Q: What surface of the target does this nanobody cover? The target is a putative restriction endonuclease domain-containing protein from Oscillatoriales.

Target sequence: MDIKKCKQPGDNHSYHQLQSELFGFTFAPPQYSRDRILMANNMSLYYDPLNPTWCEYPDWFAVVGLSESLVDLPRKQGYYTWQEGRRPAMVMEFLPSQDESAKQPSSPQQPTAWEVYEQILGIPFYVIFDYTTNSLQLFKLLGDRYQKQELNNNQFWFPGLDLGLGLWSGEYQGLKRFWLRWYDSRGHWIPLPEELPSDTSASVSVEDSQPSQTPSKLGQHLQQLGIVTHKI

Starting nanobody: EVQLLESGGGEVQPGGSLRLSCAASGFTVHKSRMSWYRQAPGKQREWVSEIFIGGFIMLAESVKGRFTISRDNAKNTLYLQMSSLRAEDTAVYYCAKLSFDSSSGFYNHWGQGTLVTVKP

Predicted starting complex, target first:
């Protein structure tokens, strides 16, 4: 019986866990209060109230701007979009997948993950990172279809979050590799626990390797083309 | 193992000041995302302020210009400096640490809270 099931958390793969941890400790969209943000890894995403057992299992997703505080919510086993009233702002998949069976629909009528994100939920951003090839793909929902975005220096600025996402070469938890990492509007990587927070050390080393895809640089380019930029 | 103990609450007149402390054990405050929350009688607990691992600070709009979050690495303690206090700031104030578990994801560890009363 080859039936897709919503997987429980517990498959321990060192990259997926570390990348999700790095994301959650550095995800700092300044436009949103922390108690209005859900950061989720290994959480089932339910999308159809008429088929309430149908779910997707993105490696990481974020919901921002929740109408109710999440402060007192216990550990969630799943996110039911129709009950919570807000779709994720983004979903992320890390390749290769930890569980290939989760990629197969449970029935012929169940939509694919792509169809769920694009057509059913209308999730604004879909990010795919292959950590074996360091290939980063980002899809933005424009109208009713995902459009693959061209990335400069493997970086992308999210105006609605006031954060950027980039490919950072460095060490996290003793493992040197390329990581996805958040950066702020000034082009500074959001600091990690292993990095010393100091006025001299942080400004010298971090600024020399800082991301270049920031709102001021993008805004200047668009104004030069006569395009007025607005927040999303 | 993670423990958070708030102190410094009490009664204060409108316009007054208080400094709350959160003594931490079982982890290192400056290597953690730390927050203050509050809960007024009959209301949901709400976020007040956060300090990130690198020292970046966020404040709720209602307390900007009046409250300051800080930490002391040597004492492993988080602080909330409150000034220009108003009646609506009356609440139990909670310290929180953002935590991660591979099976359950992100959640807060909470302290027991300390009561701040701003007399009308």
């Amino acid at each position: 019986m080859d039936i897709k099931k919503c997987k429980q958390p517990g498959d321990n793969h060192s990259y997926h866990q570390l990348q999700s941890e790095l994301f959650g400790f550095t995800f700092a969209p300044p436009q949103y209060s922390r108690d209005r943000i859900l950061m989720a890894n290994n959480m089932s995403l339910y999308y159809d109230p008429l088929n309430p057992t149908w779910c997707e299992y993105p490696d990481w997703f974020a919901v921002v701007g929740l109408s109710e505080s999440l402060v007192d919510l216990p550990r969630k086993q799943g996110y039911y979009t129709w009950q919570e009233g807000r779709r994720p702002a983004m979903v992320m998949e890390f390749l290769p997948s930890q569980d290939e069976s989760a990629k197969q629909p449970s029935s012929p009528q169940q939509p694919t993950a792509w169809e769920v994100y694009e057509q059913i939920l209308g999730i604004p951003f879909y990010v795919i990172f292959d950590y074996t090839t360091n290939s980063l793909q980002l899809f933005k929902l424009l109208g009713d279809r995902y459009q693959k975005q061209e990335l400069n220096n493997n970086q992308f600025w999210f105006p609605g979050l006031d954060l950027g996402l980039g490919l950072w070469s460095g060490e996290y938890q003793g493992l040197k590799r390329f990581w996805l990492r958040w950066y702020d509007s000034r082009g500074h990587w959001i600091p990690l626990p292993e990095e010393l927070p100091s006025d001299t050390s942080a400004s010298v080393s971090v600024e020399d390797s800082q991301p270049s895809q920031t709102p001021s640089k993008l805004g200047q380019h668009l104004q030069q083309l006569g395009i007025v930029t607005h927040k999303i | 193992e993670v423990q958070l103990l708030e102190s410094g609450g009490g009664e204060v007149q409108p316009g007054g000041s208080l400094r709350l402390s959160c003594a931490a054990s079982g982890f290192t405050v400056h290597k953690s995302r730390m927050s203050w929350y509050r809960q007024a009688p009959g209301k949901q607990r709400e976020w007040v302020s956060e300090i990130f691992i690198g020292g970046f600070i966020m404040l709720a709009e209602s307390v900007k210009g009046r409250f300051t979050i800080s930490r002391d690495n040597a004492k492993n303690t988080l602080y909330l400096q409150m000034s220009s206090l108003r009646a609506e700031d009356t609440a139990v104030y909670y310290c929180a640490k953002l935590s991660f578990d591979s099976s359950s994801g992100f959640y807060n560890h909470w302290g027991q809270g300390t009561l701040v009363t701003v007399k009308p």

A: With each chain numbered sequentially, CDR3 covers a helical patch around target Gln17, Glu21, Gly24 and Phe25. CDR1 and CDR2 reach the target loops around Ala28 and Pro193, while the framework meets target Ser33 to Asp35 and Val71. All structures and binding outcomes here are computed, and none comes from measurement.

Q: Taking this as the parent sequence, what do G54A and F100R do together?

A: The mutant is predicted to bind far worse. Binder Gly54 in CDR2 only grazes target Pro191, whereas Phe100 in CDR3 rests against target Gln17, Glu21, Phe25 and Asn41. The mutant has no reliable placement. Trading that ring for a flexible, charged chain is a plausible cause, but the alanine may contribute.

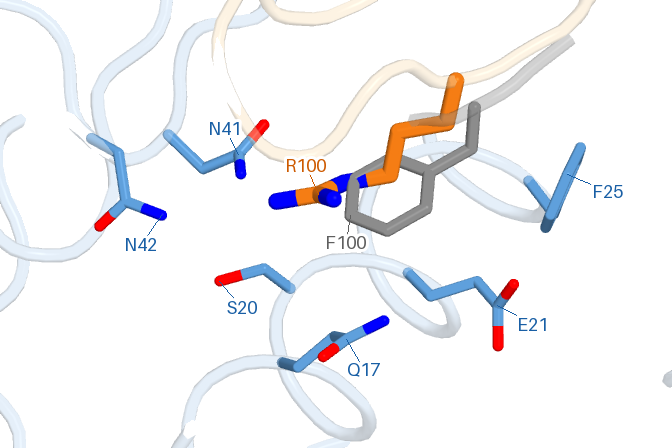
F100R is overlaid on the parent pose near target Gln17, Glu21 and Phe25, with the old side chain gray, the new one orange and target residues blue. Throughout, dashed lines are the polar contacts of just the one model drawn; the discussion ignores those that don't recur across predictions.

Q: What about S103K in CDR3?

A: It is predicted to be harmless, with no gain. Neither serine nor lysine keeps a steady contact with the target, so the added charge appears to find no partner. The parent sequence stays.

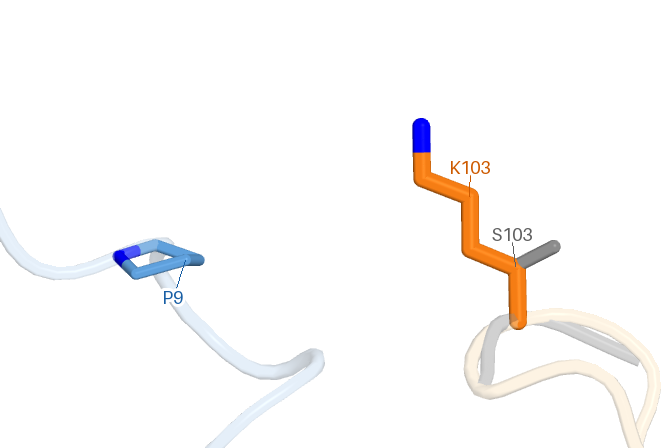
S103K is shown with target Pro9.

Q: And S103Y, an aromatic residue at the same position?

A: Expected affinity is again about the same. Tyrosine makes no lasting contact either, which suggests that this position lies outside the working interface. Serine is kept.

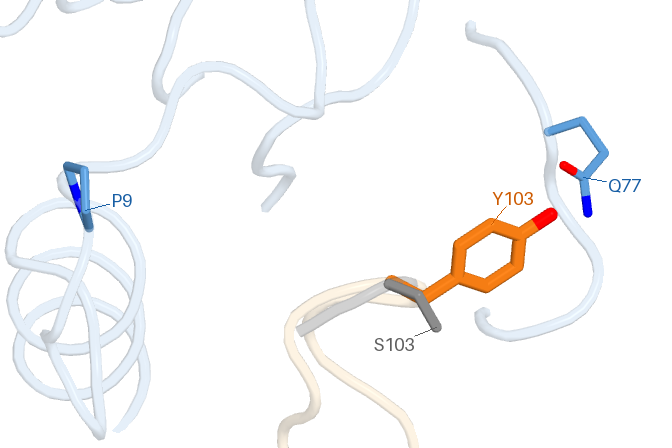
S103Y is shown with target Pro9 and Gln77.

Q: How does F100Y fare?

A: It is expected to reduce affinity. Tyrosine adds only a hydroxyl to the ring lying against the target helix, yet the binding pose becomes uncertain. The site may lack room for that group, or a hydrogen-bond partner to repay the cost of removing it from water.

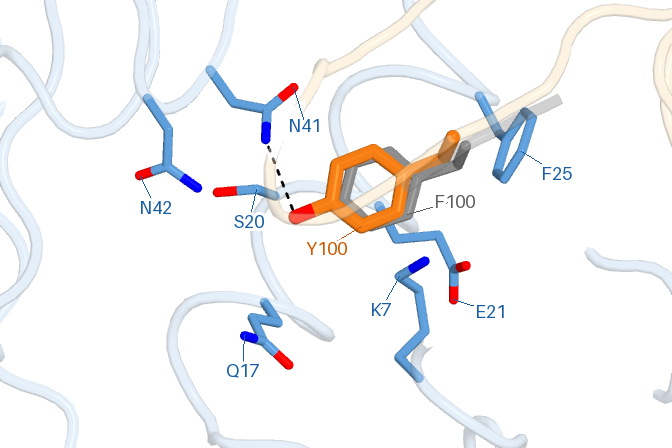
F100Y appears among target Gln17, Glu21, Phe25 and Asn41.

Q: What happens with R33L plus F106V?

A: The pair is predicted to be very harmful. In the parent sequence, Arg33 in CDR1 hydrogen-bonds to the backbone of target Gly24 and Phe27, and Phe106 in CDR3 covers target Glu21, Gly24 and Met39. No dependable complex emerges for the mutant. Leucine cannot make those bonds and valine has much less reach than phenylalanine, so either loss could matter.

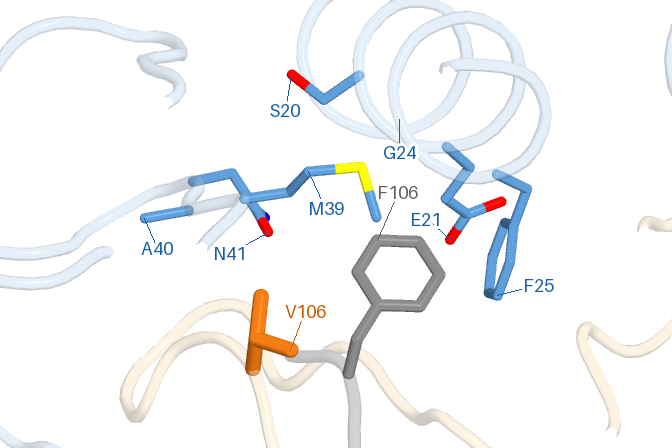
F106V is drawn with target Glu21, Gly24 and Met39.

Q: And F52D in CDR2?

A: This mutant is predicted to bind far worse. Binder Phe52 sits against target Ala28, and with aspartate the nanobody has no clear placement. A short, charged side chain probably suits this nonpolar contact poorly, offering less surface and preferring to stay in water.

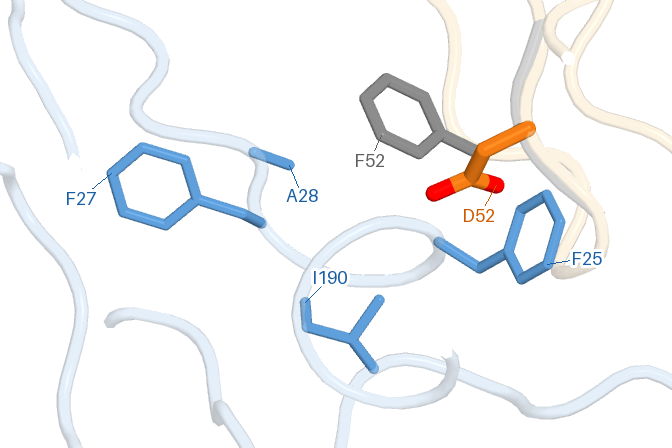
F52D is overlaid on the parent pose beside target Phe25, Phe27, Ala28 and Ile190.

Q: What if I53F accompanies F106V?

A: That is expected to reduce affinity greatly. Binder Ile53 in CDR2 touches target Pro193, and binder Phe106 lies on the helix, but the mutant's pose is too uncertain to assign contacts. Both mutants containing F106V fare badly, which casts suspicion on valine without isolating it.

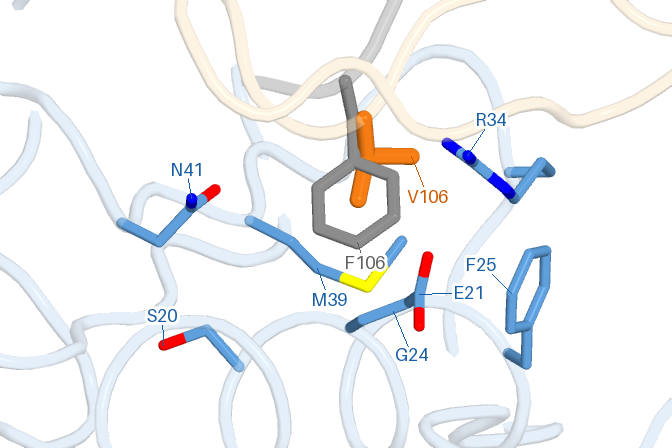
F106V is shown near target Glu21, Gly24, Phe25 and Met39.

Q: How about G54E with L98F?

A: Together they are predicted to be very harmful. Binder Gly54 lies at the edge of target Pro191, and Leu98 in CDR3 contacts target Phe25. Both mutations add bulk, and glutamate also brings charge and restricts the backbone. With no trustworthy pose for the mutant, this pair alone cannot show which change matters.

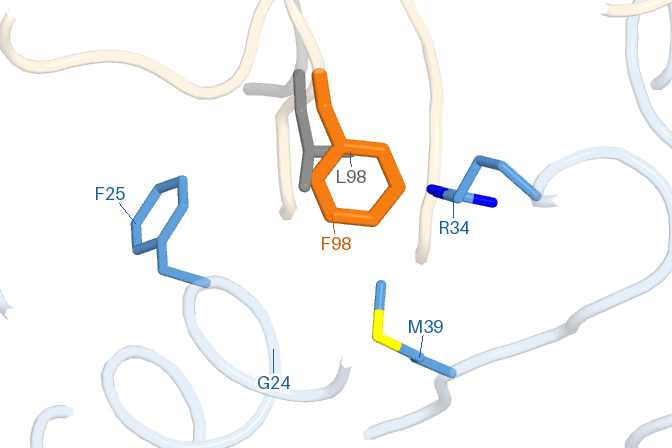
L98F is overlaid on the parent pose near target Gly24, Phe25, Arg34 and Met39.

Q: What does F106L do alone?

A: The mutant is predicted to bind worse. Leucine is still hydrophobic, but the ring's contacts with target Glu21, Gly24 and Met39 give way to an uncertain pose. Glycine leaves a helix's backbone exposed, and a flat ring may cover that spot better than a branched chain.

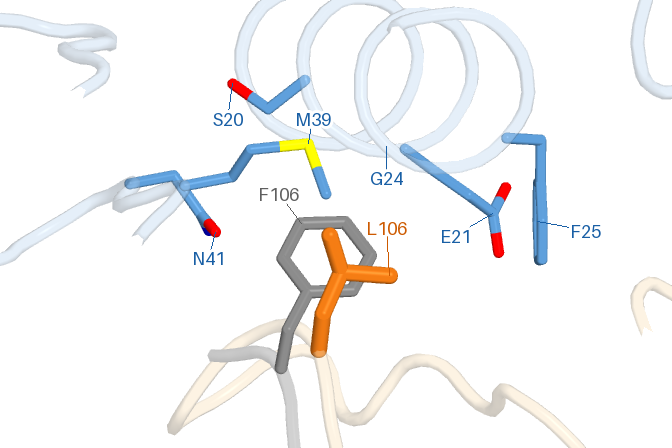
F106L appears beside target Glu21, Gly24, Phe25 and Met39.

Q: And I53P?

A: It is expected to enhance affinity. Where isoleucine meets target Pro193, proline lies against Pro191 and Leu192. Binder Lys31 gains contact with target Glu194, including a backbone-to-backbone hydrogen bond. Binder Arg33 trades packing against target Phe25 for a bond to its backbone, and binder Ser102 loses touch with target Gln17. Proline's rigidity may hold CDR2 in a shape that fits the target loop. I53P joins the parent sequence.

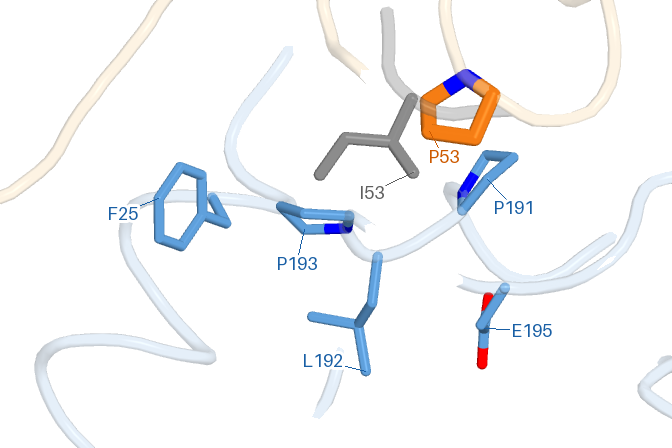
I53P is drawn with target Pro191, Leu192 and Pro193.

Q: What does H30L in CDR1 do on that background?

A: Predicted binding is essentially unchanged. Neither histidine nor leucine engages the target consistently, so the added hydrophobic surface seems to go unused. Histidine stays.

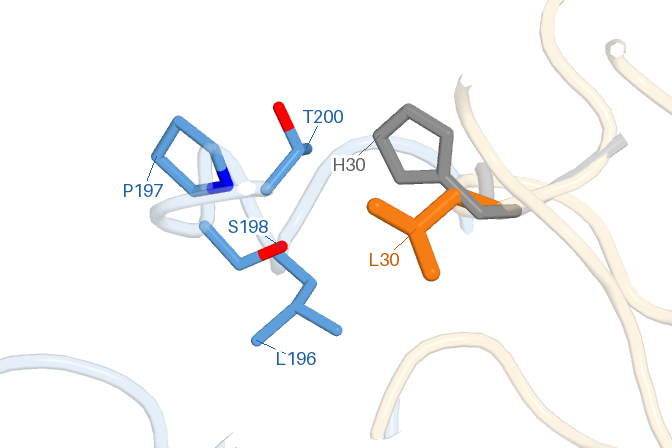
H30L is shown with target Leu196, Pro197 and Ser198.

Q: What about K31L together with M58Q?

A: This mutant is predicted to bind better. Leu31 in CDR1 still leans on target Glu194, though without the backbone bond seen with lysine. In CDR2, Met58 touches target Ala28 and Pro30, while Gln58 keeps the Ala28 contact and hydrogen-bonds to its backbone. Binder Ser102 also picks up target Asn12. The glutamine's bond is a reasonable explanation, but neither mutation is tested alone. Both enter the parent sequence.

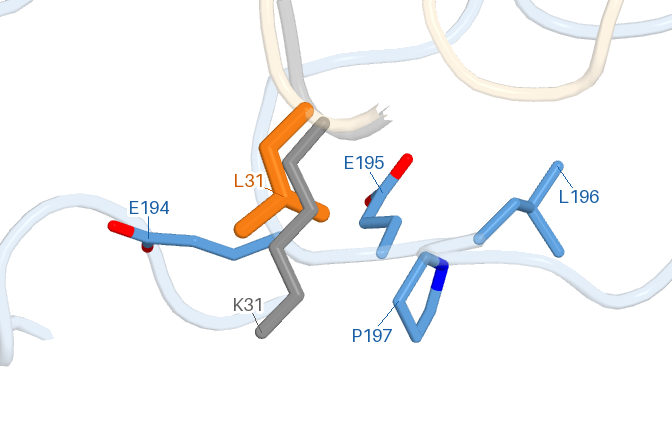
K31L appears near target Glu194, Glu195 and Leu196.

Q: How does F106Q compare with this parent?

A: It is predicted to be harmful. Glutamine bonds to the backbone of target Gly24 but gives up the ring's packing across Glu21, Gly24, Phe25 and Met39. Binder Arg33 also loses its bonds to target Gly24 and Phe27, and binder Pro53 its contact with target Pro193. One polar link apparently cannot replace a broad aromatic surface.

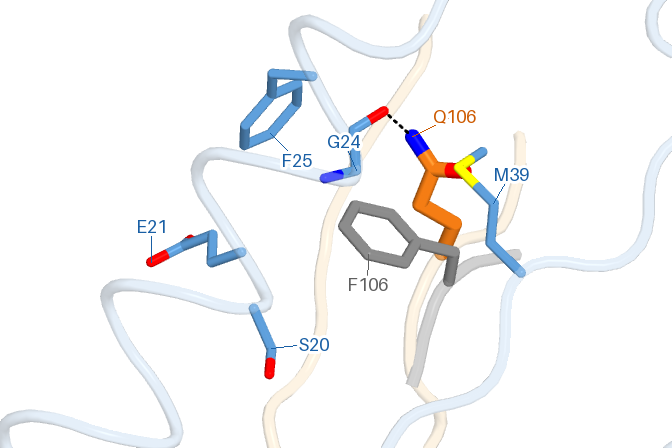
F106Q is drawn with target Glu21, Gly24, Phe25 and Met39.

Q: And P53I combined with F106L?

A: The combination is expected to reduce affinity sharply. In the parent sequence, Pro53 now meets target Leu192 and Pro193, and Phe106 covers the helix; the mutant cannot be placed with confidence. Isoleucine and leucine are each the poorer choice in the earlier single comparisons, so both probably contribute.

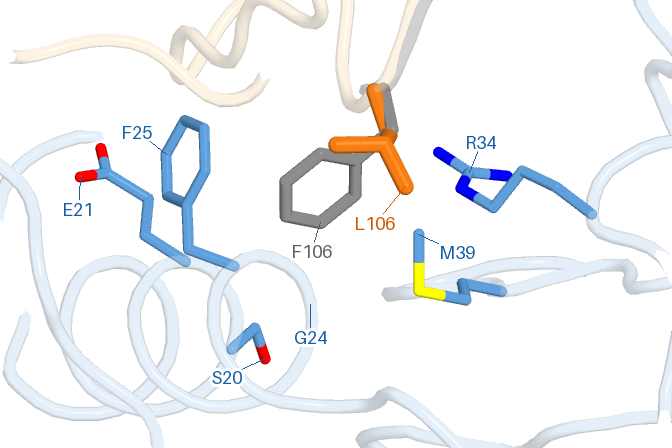
F106L is overlaid on the parent pose beside target Glu21, Gly24, Phe25 and Met39.

Q: What does F106W do?

A: It is predicted to be harmless, though no improvement. Tryptophan keeps phenylalanine's contacts and extends to target Ser20 and Asn41. Meanwhile binder Phe100 loses target Gln17, and binder Ser102 loses target Asn12, which may offset the extra reach. The site seems to accept either ring, and phenylalanine stays.

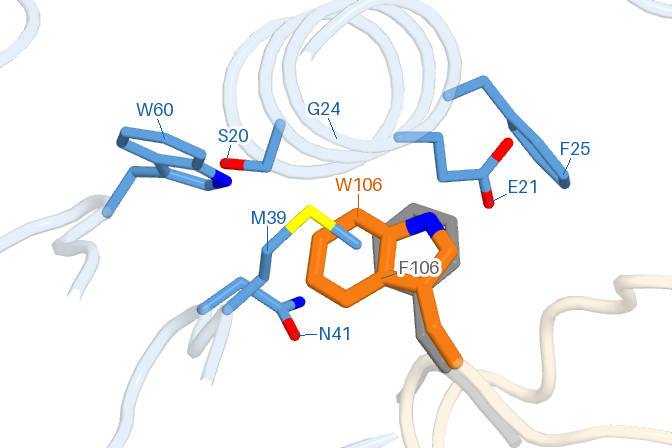
F106W is shown among target Ser20, Glu21, Gly24, Phe25, Met39 and Asn41.

Q: How about H30R with Q58R?

A: The mutant is predicted to bind far worse. Binder His30 just brushes target Leu196, and Arg30 has no steady partner. Binder Arg58 replaces glutamine's bond to target Ala28 with bonds to the backbone of target Pro29 and Tyr32, while binder Ser102 loses target Asn12. These contacts do not readily explain so large a drop, and neither arginine can be singled out.

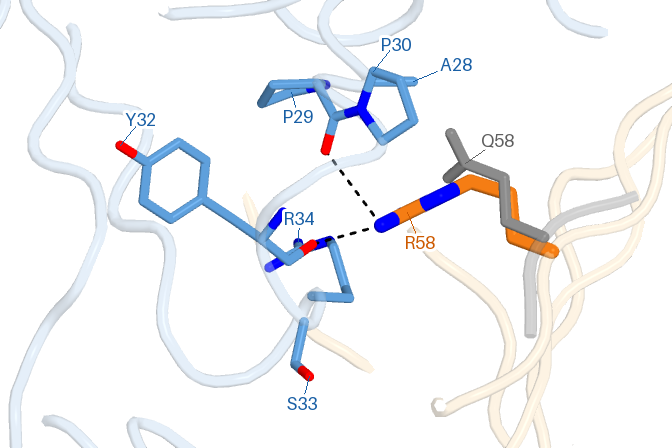
Q58R appears beside target Ala28, Pro29, Pro30 and Tyr32.

Q: What does L98F do by itself?

A: It is predicted to be helpful, and it is carried forward. Like leucine, phenylalanine contacts target Phe25, possibly with a closer fit between the two aromatic rings. The contacts alone do not show why it gains, since binder Arg33 loses its bonds to target Gly24 and Phe27, and binder Pro53 loses target Pro193. The result points to G54E as the trouble in the earlier pair, although the parent sequence differs.

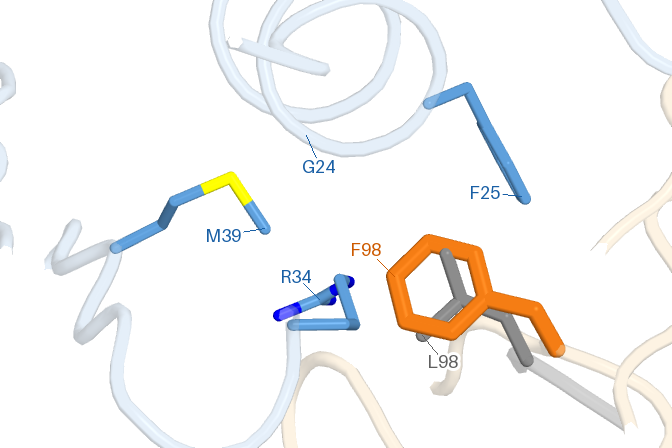
L98F is drawn with target Gly24, Phe25, Arg34 and Met39.

Q: Which sequence ranks highest overall?

A: The one carrying K31L, I53P, M58Q and L98F, which is predicted to bind far better than the start: EVQLLESGGGEVQPGGSLRLSCAASGFTVHLSRMSWYRQAPGKQREWVSEIFPGGFIQLAESVKGRFTISRDNAKNTLYLQMSSLRAEDTAVYYCAKFSFDSSSGFYNHWGQGTLVTVKP

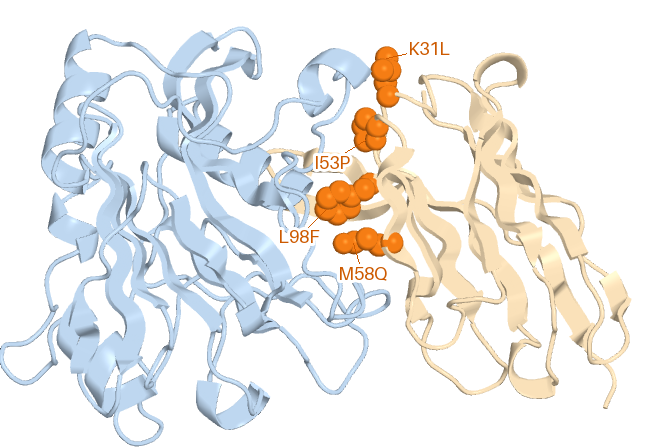
The whole final complex is shown with the target pale blue, the binder pale orange and the side chains that differ from the start as orange spheres.

Q: What does this target want from a binder?

A: The predictions favor aromatic side chains over the helix around target Glu21, Gly24 and Phe25: phenylalanine at binder positions 98 and 100, and phenylalanine or tryptophan at 106. In CDR2 they favor Phe52 against target Ala28, Ile190 and Pro191, and Pro53 beside target Pro191. Binder Leu31 and Gln58 are favored as a pair, with the former's backbone bonding to target Glu194 in the final complex and the latter's amide to the backbone of target Ala28.

Binder Arg33 bonds to the backbone of target Phe25, though its contribution is never isolated. Framework Tyr37, Arg45 and Trp110 gather around target Val71, and framework Trp47 covers target Ser33 to Asp35, all untested by mutation. Binder positions 30 and 103 offer little with the single mutations tried.

The predictions argue against aspartate at binder position 52, tyrosine at 100, and leucine or glutamine at 106. They also counsel caution with replacing binder Gly54 or placing arginine at 58 or 100, though that evidence comes only from paired mutations.